# Editing a minibinder against excinuclease ABC

The target is a bacterial excinuclease ABC, C subunit domain protein.

Target sequence: MQWVVYILKCADNSLYTGITNDLDARITAHSAGLGAKYTKGRGPFVLVYHETCQDRSHASQREYAIKALSRDVKLALCAGYKG

Starting binder: SMEEKIKKAINKVKKAYKAGSPEFAKHLESLLALIVTQIGYDALIAAAKRDPKTKKGLKILYNDLKKAEKKEKDKENKFAIRAVMSFLKEAIAQ

Modelled complex:
Amino acid sequence: MQWVVYILKCADNSLYTGITNDLDARITAHSAGLGAKYTKGRGPFVLVYHETCQDRSHASQREYAIKALSRDVKLALCAGYKG
Amino acid sequence: SMEEKIKKAINKVKKAYKAGSPEFAKHLESLLALIVTQIGYDALIAAAKRDPKTKKGLKILYNDLKKAEKKEKDKENKFAIRAVMSFLKEAIAQ
Repeated sequence: MQWVVYILKCADNSLYTGITNDLDARITAHSAGLGAKYTKGRGPFVLVYHETCQDRSHASQREYAIKALSRDVKLALCAGYKG
Repeated sequence: SMEEKIKKAINKVKKAYKAGSPEFAKHLESLLALIVTQIGYDALIAAAKRDPKTKKGLKILYNDLKKAEKKEKDKENKFAIRAVMSFLKEAIAQ
């Protein structure tokens, strides 16, 4: 299973960053209200960024780094994303 | 090249730190945005492996950021410093 770091756009336009080794299952869980405390009740979600990572450790490192970015820089990162 | 972009970004952070510049946080964020991507991460690692002068510069920056992190009061800026340090530590270990 390939680890990814991803960003979801919530219904209130907030951005949520997470990691997973099964992106489809994780998005399904978020949409069902089972994803994370922050995302509960904030659906529907749009996947606006993801990138594969070497392993869980590098996914976690990138998650940490993305969370440190300002909203404008996160949006710039997402604008380069093509799916 | 991505290596050149990263080297320039490192230099801007180092100069801003030495000068006590209000642009330090902006330059730090620019560096972080480059190295957070797979392409940027790979370029940072490759540069550290290939060029001992680059690796030495990363060690100096790491130590400067360690000092900056201790003095930083803003939670988000502190978080960004720690994130960059994490990437530098891996590149230095190459």

Every structure and binding effect described here is computed, not measured.

## Glu90 to Thr

Q: Binder Glu90 hydrogen-bonds to target His58 and Gln61. What happens with Thr in its place?

A: The edit is expected to hurt, so the starting design stays. No reliable binding pose emerges. Thr is probably too short to reach those polar partners.

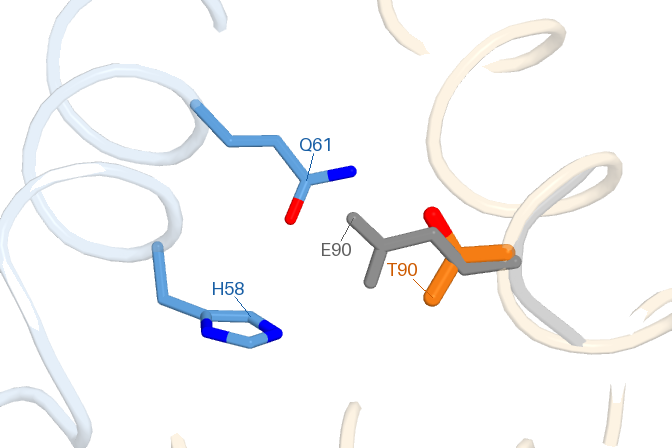
Glu90 to Thr, overlaid on the earlier pose, with the old side chain gray, the new one orange, and target His58 and Gln61 blue. Each close-up shows one of several predicted models, with close polar atoms joined by dashes; a bond that most other predictions lack is treated as absent in the text.

## Gln38 to Trp

Q: Binder Gln38 hydrogen-bonds to target Arg62 and, through its own backbone, to target Glu51. How does Trp compare?

A: The mutant is predicted to bind more weakly and is dropped. Its placement is uncertain, but Trp lacks Gln's hydrogen-bond-accepting side-chain oxygen and may crowd this polar spot.

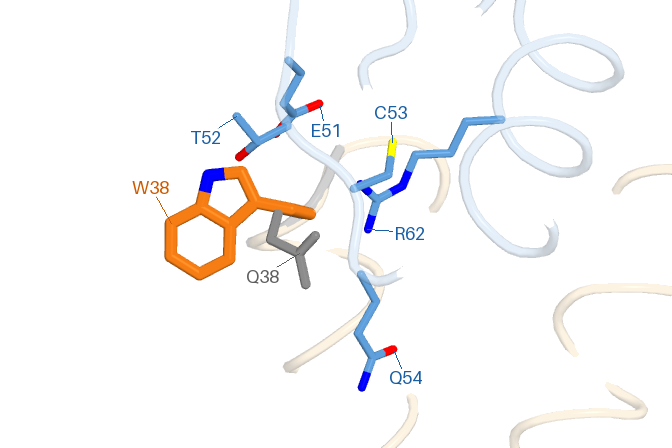
Gln38 to Trp, overlaid near target Glu51, Gln54 and Arg62.

## Ile35 to Phe

Q: Ile35, in the binder's second helix, makes no steady target contact. What does Phe do here?

A: This mutant is predicted to bind far more tightly and becomes the best design so far. Phe35 only grazes target Arg62. Binder Val36 gains packing against target Leu69 and Leu77, while it and binder Gln38 stop packing against Arg62. The ring may act indirectly, settling the helix against a hydrophobic patch.

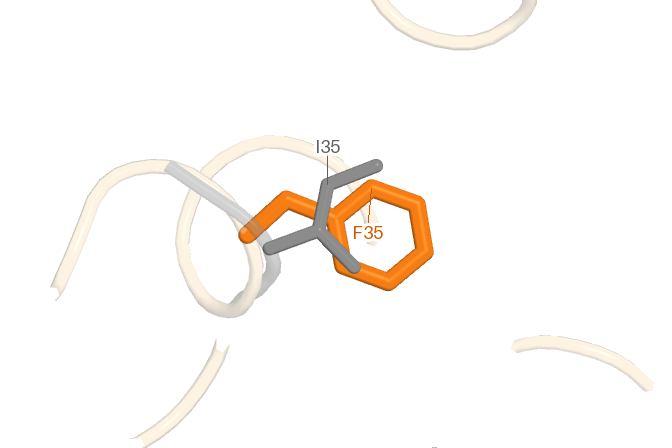
Ile35 to Phe, with no target residue close enough to draw.

## Thr37 to Lys

Q: Thr37, in a binder loop, brushes target Tyr49, Glu51, Arg62 and Leu77. How does Lys fare?

A: It is expected to hurt greatly and is not kept. The binder finds no dependable pose. A long, positive side chain may fit poorly beside target Arg62, despite the nearby glutamate.

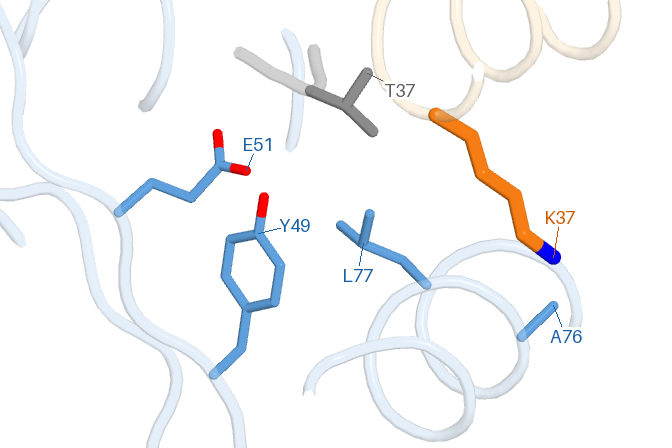
Thr37 to Lys, overlaid near target Tyr49, Glu51 and Leu77.

## Glu29 to Tyr

Q: Binder Glu29 hydrogen-bonds to target Ser70's backbone and side chain, and rests against target Val73. What follows from an edit to Tyr?

A: The mutant is far inferior by the score, so Glu stays. Its contacts are unresolved, though a rigid ring probably cannot reproduce those hydrogen bonds.

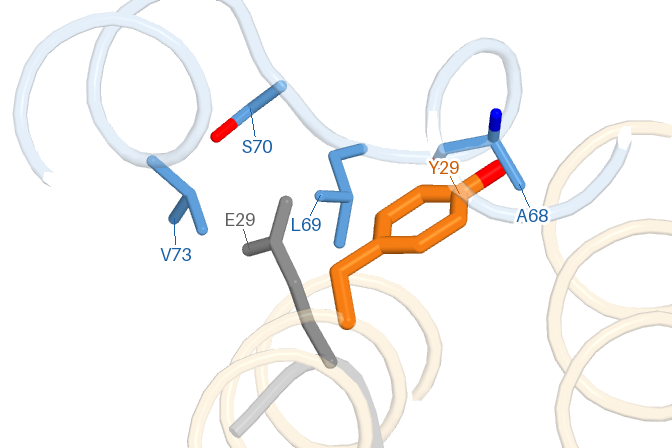
Glu29 to Tyr, overlaid near target Ser70 and Val73.

## Phe79 to Lys

Q: Phe79, in the binder's fifth helix, lies against target Tyr64, Lys67 and Ala68. What if it becomes Lys?

A: The mutant is predicted to bind far more weakly and is discarded. No trustworthy pose results. The edit likely sacrifices aromatic packing while bringing a like charge toward target Lys67.

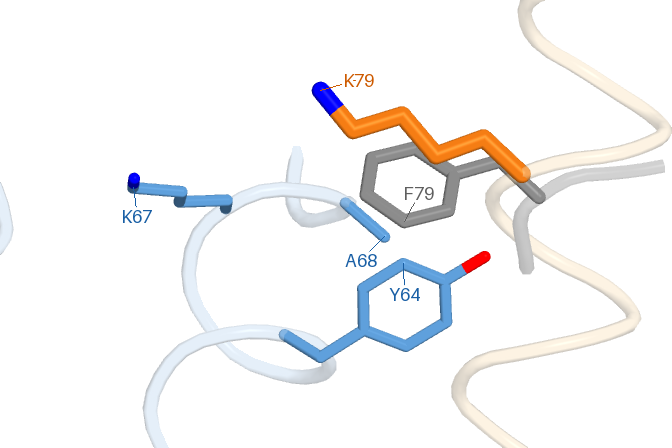
Phe79 to Lys, with target Tyr64, Lys67 and Ala68.

## Ala33 to Ile

Q: Binder Ala33 lightly touches target Leu69 and Val73. What does the larger Ile bring?

A: It is expected to hurt badly, so Ala remains. The complex cannot be modelled with confidence. These neighbours are hydrophobic, but may leave no room for a branched side chain.

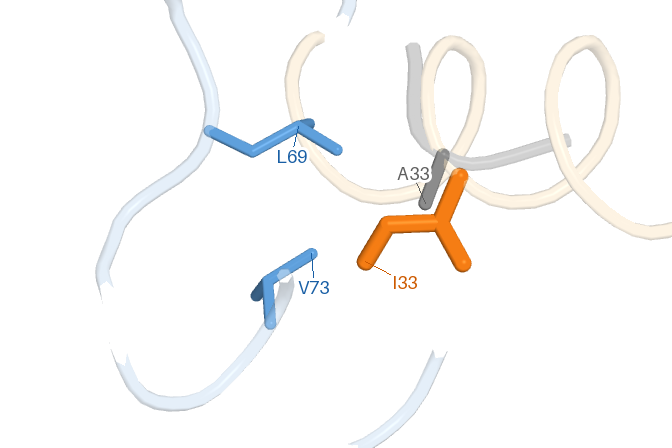
Ala33 to Ile, with target Leu69 and Val73.

## Ser86 to Tyr

Q: Binder Ser86 hydrogen-bonds to target Gln61. How does Tyr, which also carries a hydroxyl, compare?

A: By the score it is far inferior, and Ser stays. Where this mutant sits is unclear. The stiff ring probably carries its hydroxyl beyond the old partner.

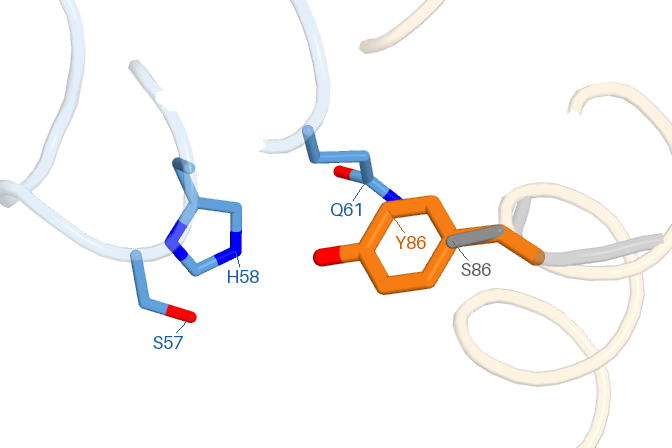
Ser86 to Tyr, overlaid near target Ser57, His58 and Gln61.

## Glu29 to Asn, Val36 to Ala, Thr37 to Gly, Phe79 to Lys

Q: Binder Glu29 bonds to target Ser70, Val36 contacts target Ala65, Ile66, Leu69 and Leu77, Thr37 skims target Tyr49, and Phe79 meets target Tyr64. What if they become Asn, Ala, Gly and Lys, respectively?

A: Together the edits are expected to hurt greatly, and none is kept. No clear pose appears. Lys79, already harmful alone, could suffice to explain this.

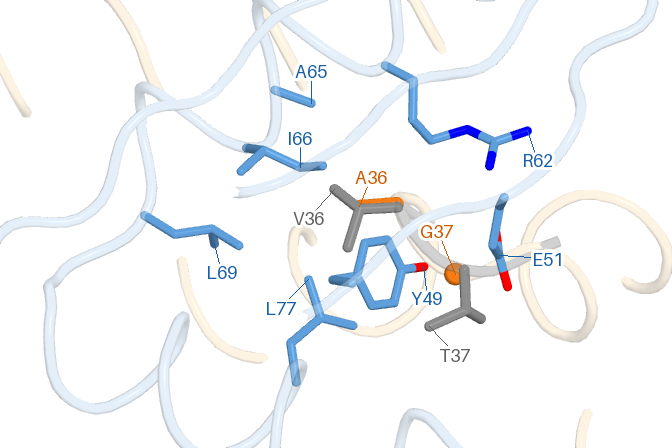
Val36 to Ala and Thr37 to Gly, overlaid near target Arg62, Ile66 and Leu77.

## Ala80 to Leu

Q: Binder Ala80 just reaches target Ala68. What is the effect of Leu?

A: The mutant is predicted to bind more tightly and is now the best design so far. Leu80 also only grazes that alanine, so the contacts do not explain the gain.

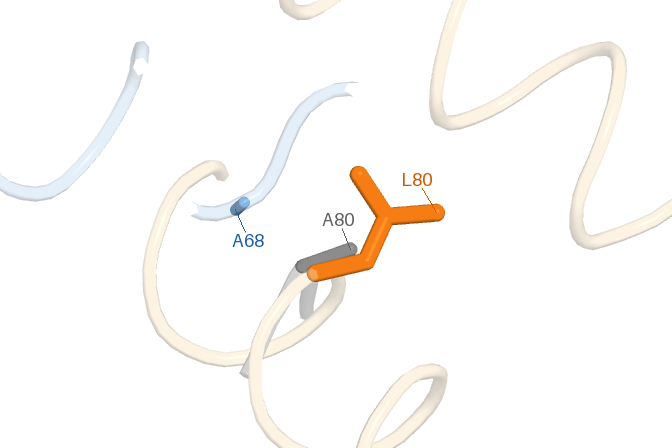
Ala80 to Leu, with target Ala68.

## Glu29 to Tyr, alongside Leu80

Q: Binder Glu29 still bonds to target Ser70 and leans on target Val73. How does Tyr fare in this background?

A: Again it is far inferior by the score and is rejected. The pose remains doubtful, plausibly because the same hydrogen bonds are lost.

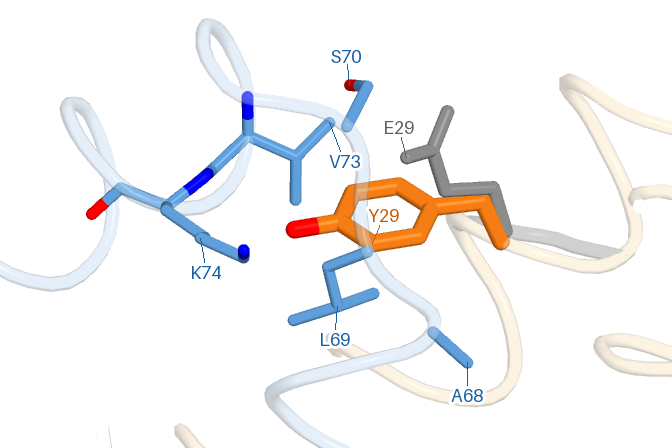
Glu29 to Tyr, overlaid near target Ser70, Val73 and Lys74.

## Phe35 to Met, Tyr41 to Trp, Ser86 to Met, Phe87 to Tyr

Q: Binder Phe35 grazes target Arg62, Tyr41 bonds and packs with target His58, Ser86 bonds to target Gln61, and Phe87 covers target Gln61 and Ala65. What do Met, Trp, Met and Tyr do in their places?

A: The mutant is predicted to bind more weakly and is set aside. Met35 and Trp41 make no lasting contact, Tyr87 keeps only target Ala65, and Met86 packs against target Gln61 and Tyr64. The losses may outweigh that new packing, though no edit is tested alone.

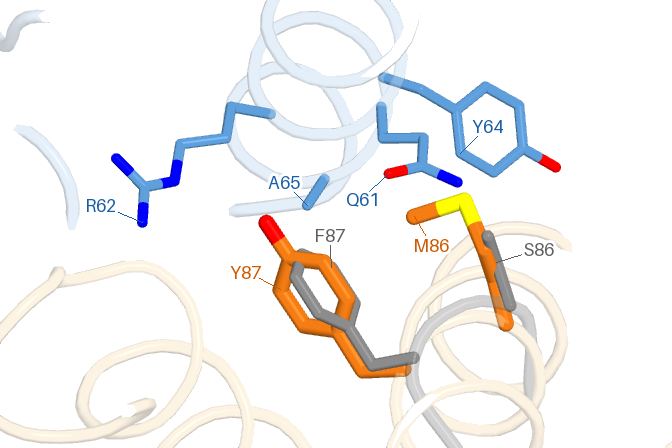
Phe87 to Tyr and Ser86 to Met, with target Gln61, Tyr64 and Ala65.

## Glu29 to Gln, Ile39 to Lys, Leu80 to Ala, Ser86 to Met

Q: Binder Glu29 bonds to target Ser70, Ile39 has no steady partner, Leu80 brushes target Ala68, and Ser86 bonds to target Gln61. How do Gln, Lys, Ala and Met compare?

A: Superior by the score, this mutant becomes the best design so far. Gln29 hydrogen-bonds to the backbone of target Ala68 and Ser70 and rests against target Leu69 and Ser70. Met86 lies on target Gln61 and Tyr64, while binder Leu32 trades target Ala65 for Ala68. Contacts at binder positions 39 and 80 are unchanged. Gln's amide can donate a hydrogen bond and flexible Met adds packing, so either may contribute, but the credit cannot be divided.

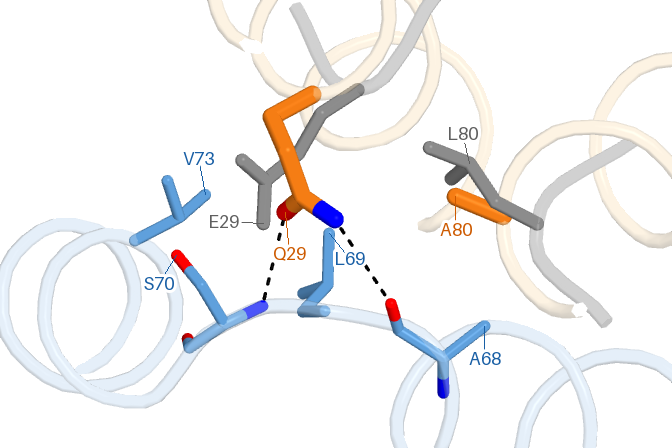
Glu29 to Gln and Leu80 to Ala, with target Ala68, Leu69 and Ser70.

## Ala80 to His

Q: The binder's restored Ala80 makes glancing contact with target Ala68. What about His?

A: It is expected to hurt severely and is dropped. No convincing pose is found. Since Leu is favored here in an earlier background, polarity or ring shape is a likelier cause than size alone.

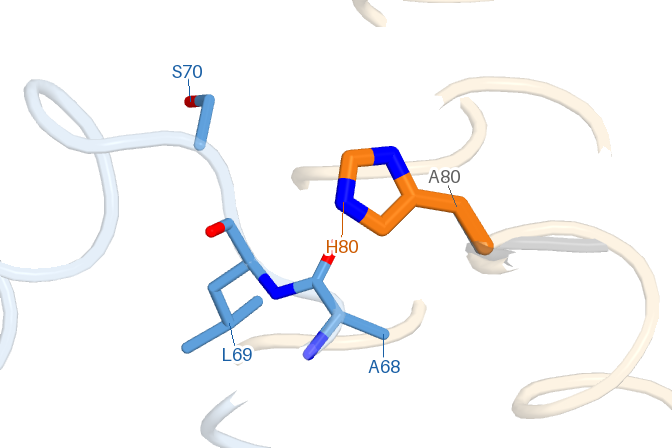
Ala80 to His, overlaid near target Ala68, Leu69 and Ser70.

## Leu32 to Phe, Ala33 to Thr, Lys39 to Asn, Met86 to Ile

Q: Binder Leu32 sits against target Ala68 and Leu69, Ala33 skims target Leu69 and Val73, Lys39 lacks steady contact, and Met86 spans target Gln61 and Tyr64. What comes of Phe, Thr, Asn and Ile?

A: The mutant is predicted to bind far more weakly and is not kept. Its arrangement is uncertain. Crowding at binder positions 32 and 33 is one possible cause among several.

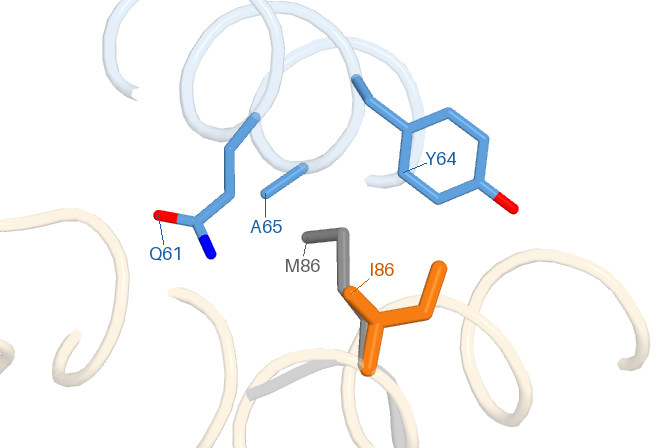
Met86 to Ile, overlaid near target Gln61, Tyr64 and Ala65.

## Gln29 to Leu, Gln38 to Tyr, Tyr41 to Leu, Phe79 to Lys

Q: Binder Gln29, Gln38 and Tyr41 hydrogen-bond to target Ser70, Arg62 and His58, respectively, and Phe79 lies against target Tyr64. What if they become Leu, Tyr, Leu and Lys?

A: The result is far inferior by the score and is discarded. The binder cannot be placed reliably. Lost hydrogen bonds may compound the cost of Lys79.

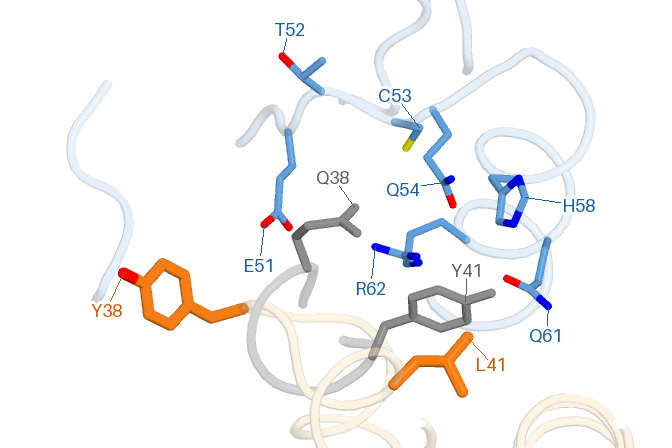
Gln38 to Tyr and Tyr41 to Leu, overlaid near target Glu51, His58 and Arg62.

## Arg82 to Tyr

Q: Binder Arg82 touches target Tyr64 only lightly. What does an edit to Tyr change?

A: The mutant is predicted to bind far more weakly, so Arg stays. Tyr82 packs against target Tyr64, but binder Met86 loses its packing on target Gln61. The ring may displace its neighbour, though this hardly explains so large a drop.

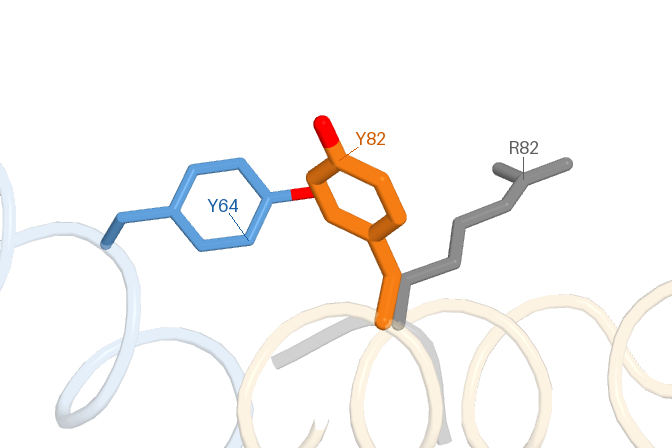
Arg82 to Tyr, with target Tyr64.

## What this target wants

The best design overall carries Glu29 to Gln, Ile35 to Phe, Ile39 to Lys and Ser86 to Met. It has a confidently modelled interface and is predicted to bind far more tightly than the start.

Final binder: SMEEKIKKAINKVKKAYKAGSPEFAKHLQSLLALFVTQKGYDALIAAAKRDPKTKKGLKILYNDLKKAEKKEKDKENKFAIRAVMMFLKEAIAQ

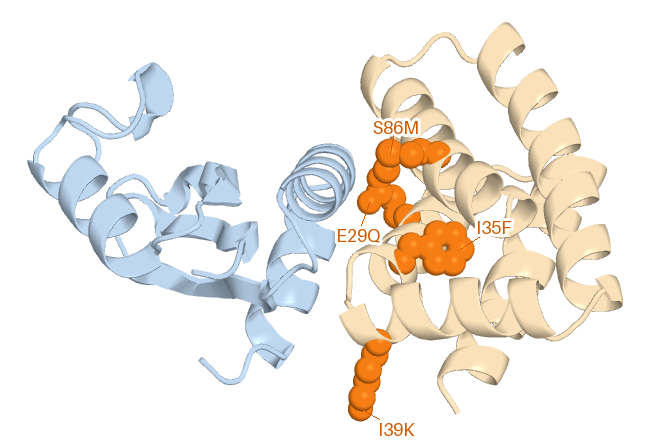
The final complex, with the target pale blue, the binder pale orange, and side chains that differ from the start as orange spheres.

The predictions favor a hydrophobic core: binder Leu32, Val36, Phe79, Ala83, Met86 and Phe87 lie along the target stretch from Gln61 to Leu69, with Val36 also reaching target Leu77. They strongly prefer Phe to Ile at binder position 35, despite little direct contact. Around this core they favor polar partners: binder Gln29 for the target backbone at Ala68 and Ser70, Gln38 for target Arg62, Tyr41 for target His58, and Glu90 for target Gln61.

On the binder, they also favor a small Ala at 33 and a nonpolar Ala or Leu at 80. They disfavor Lys at 37 or 79, Trp at 38, His at 80, the short Thr at 90, and Tyr at 29, 82 or 86.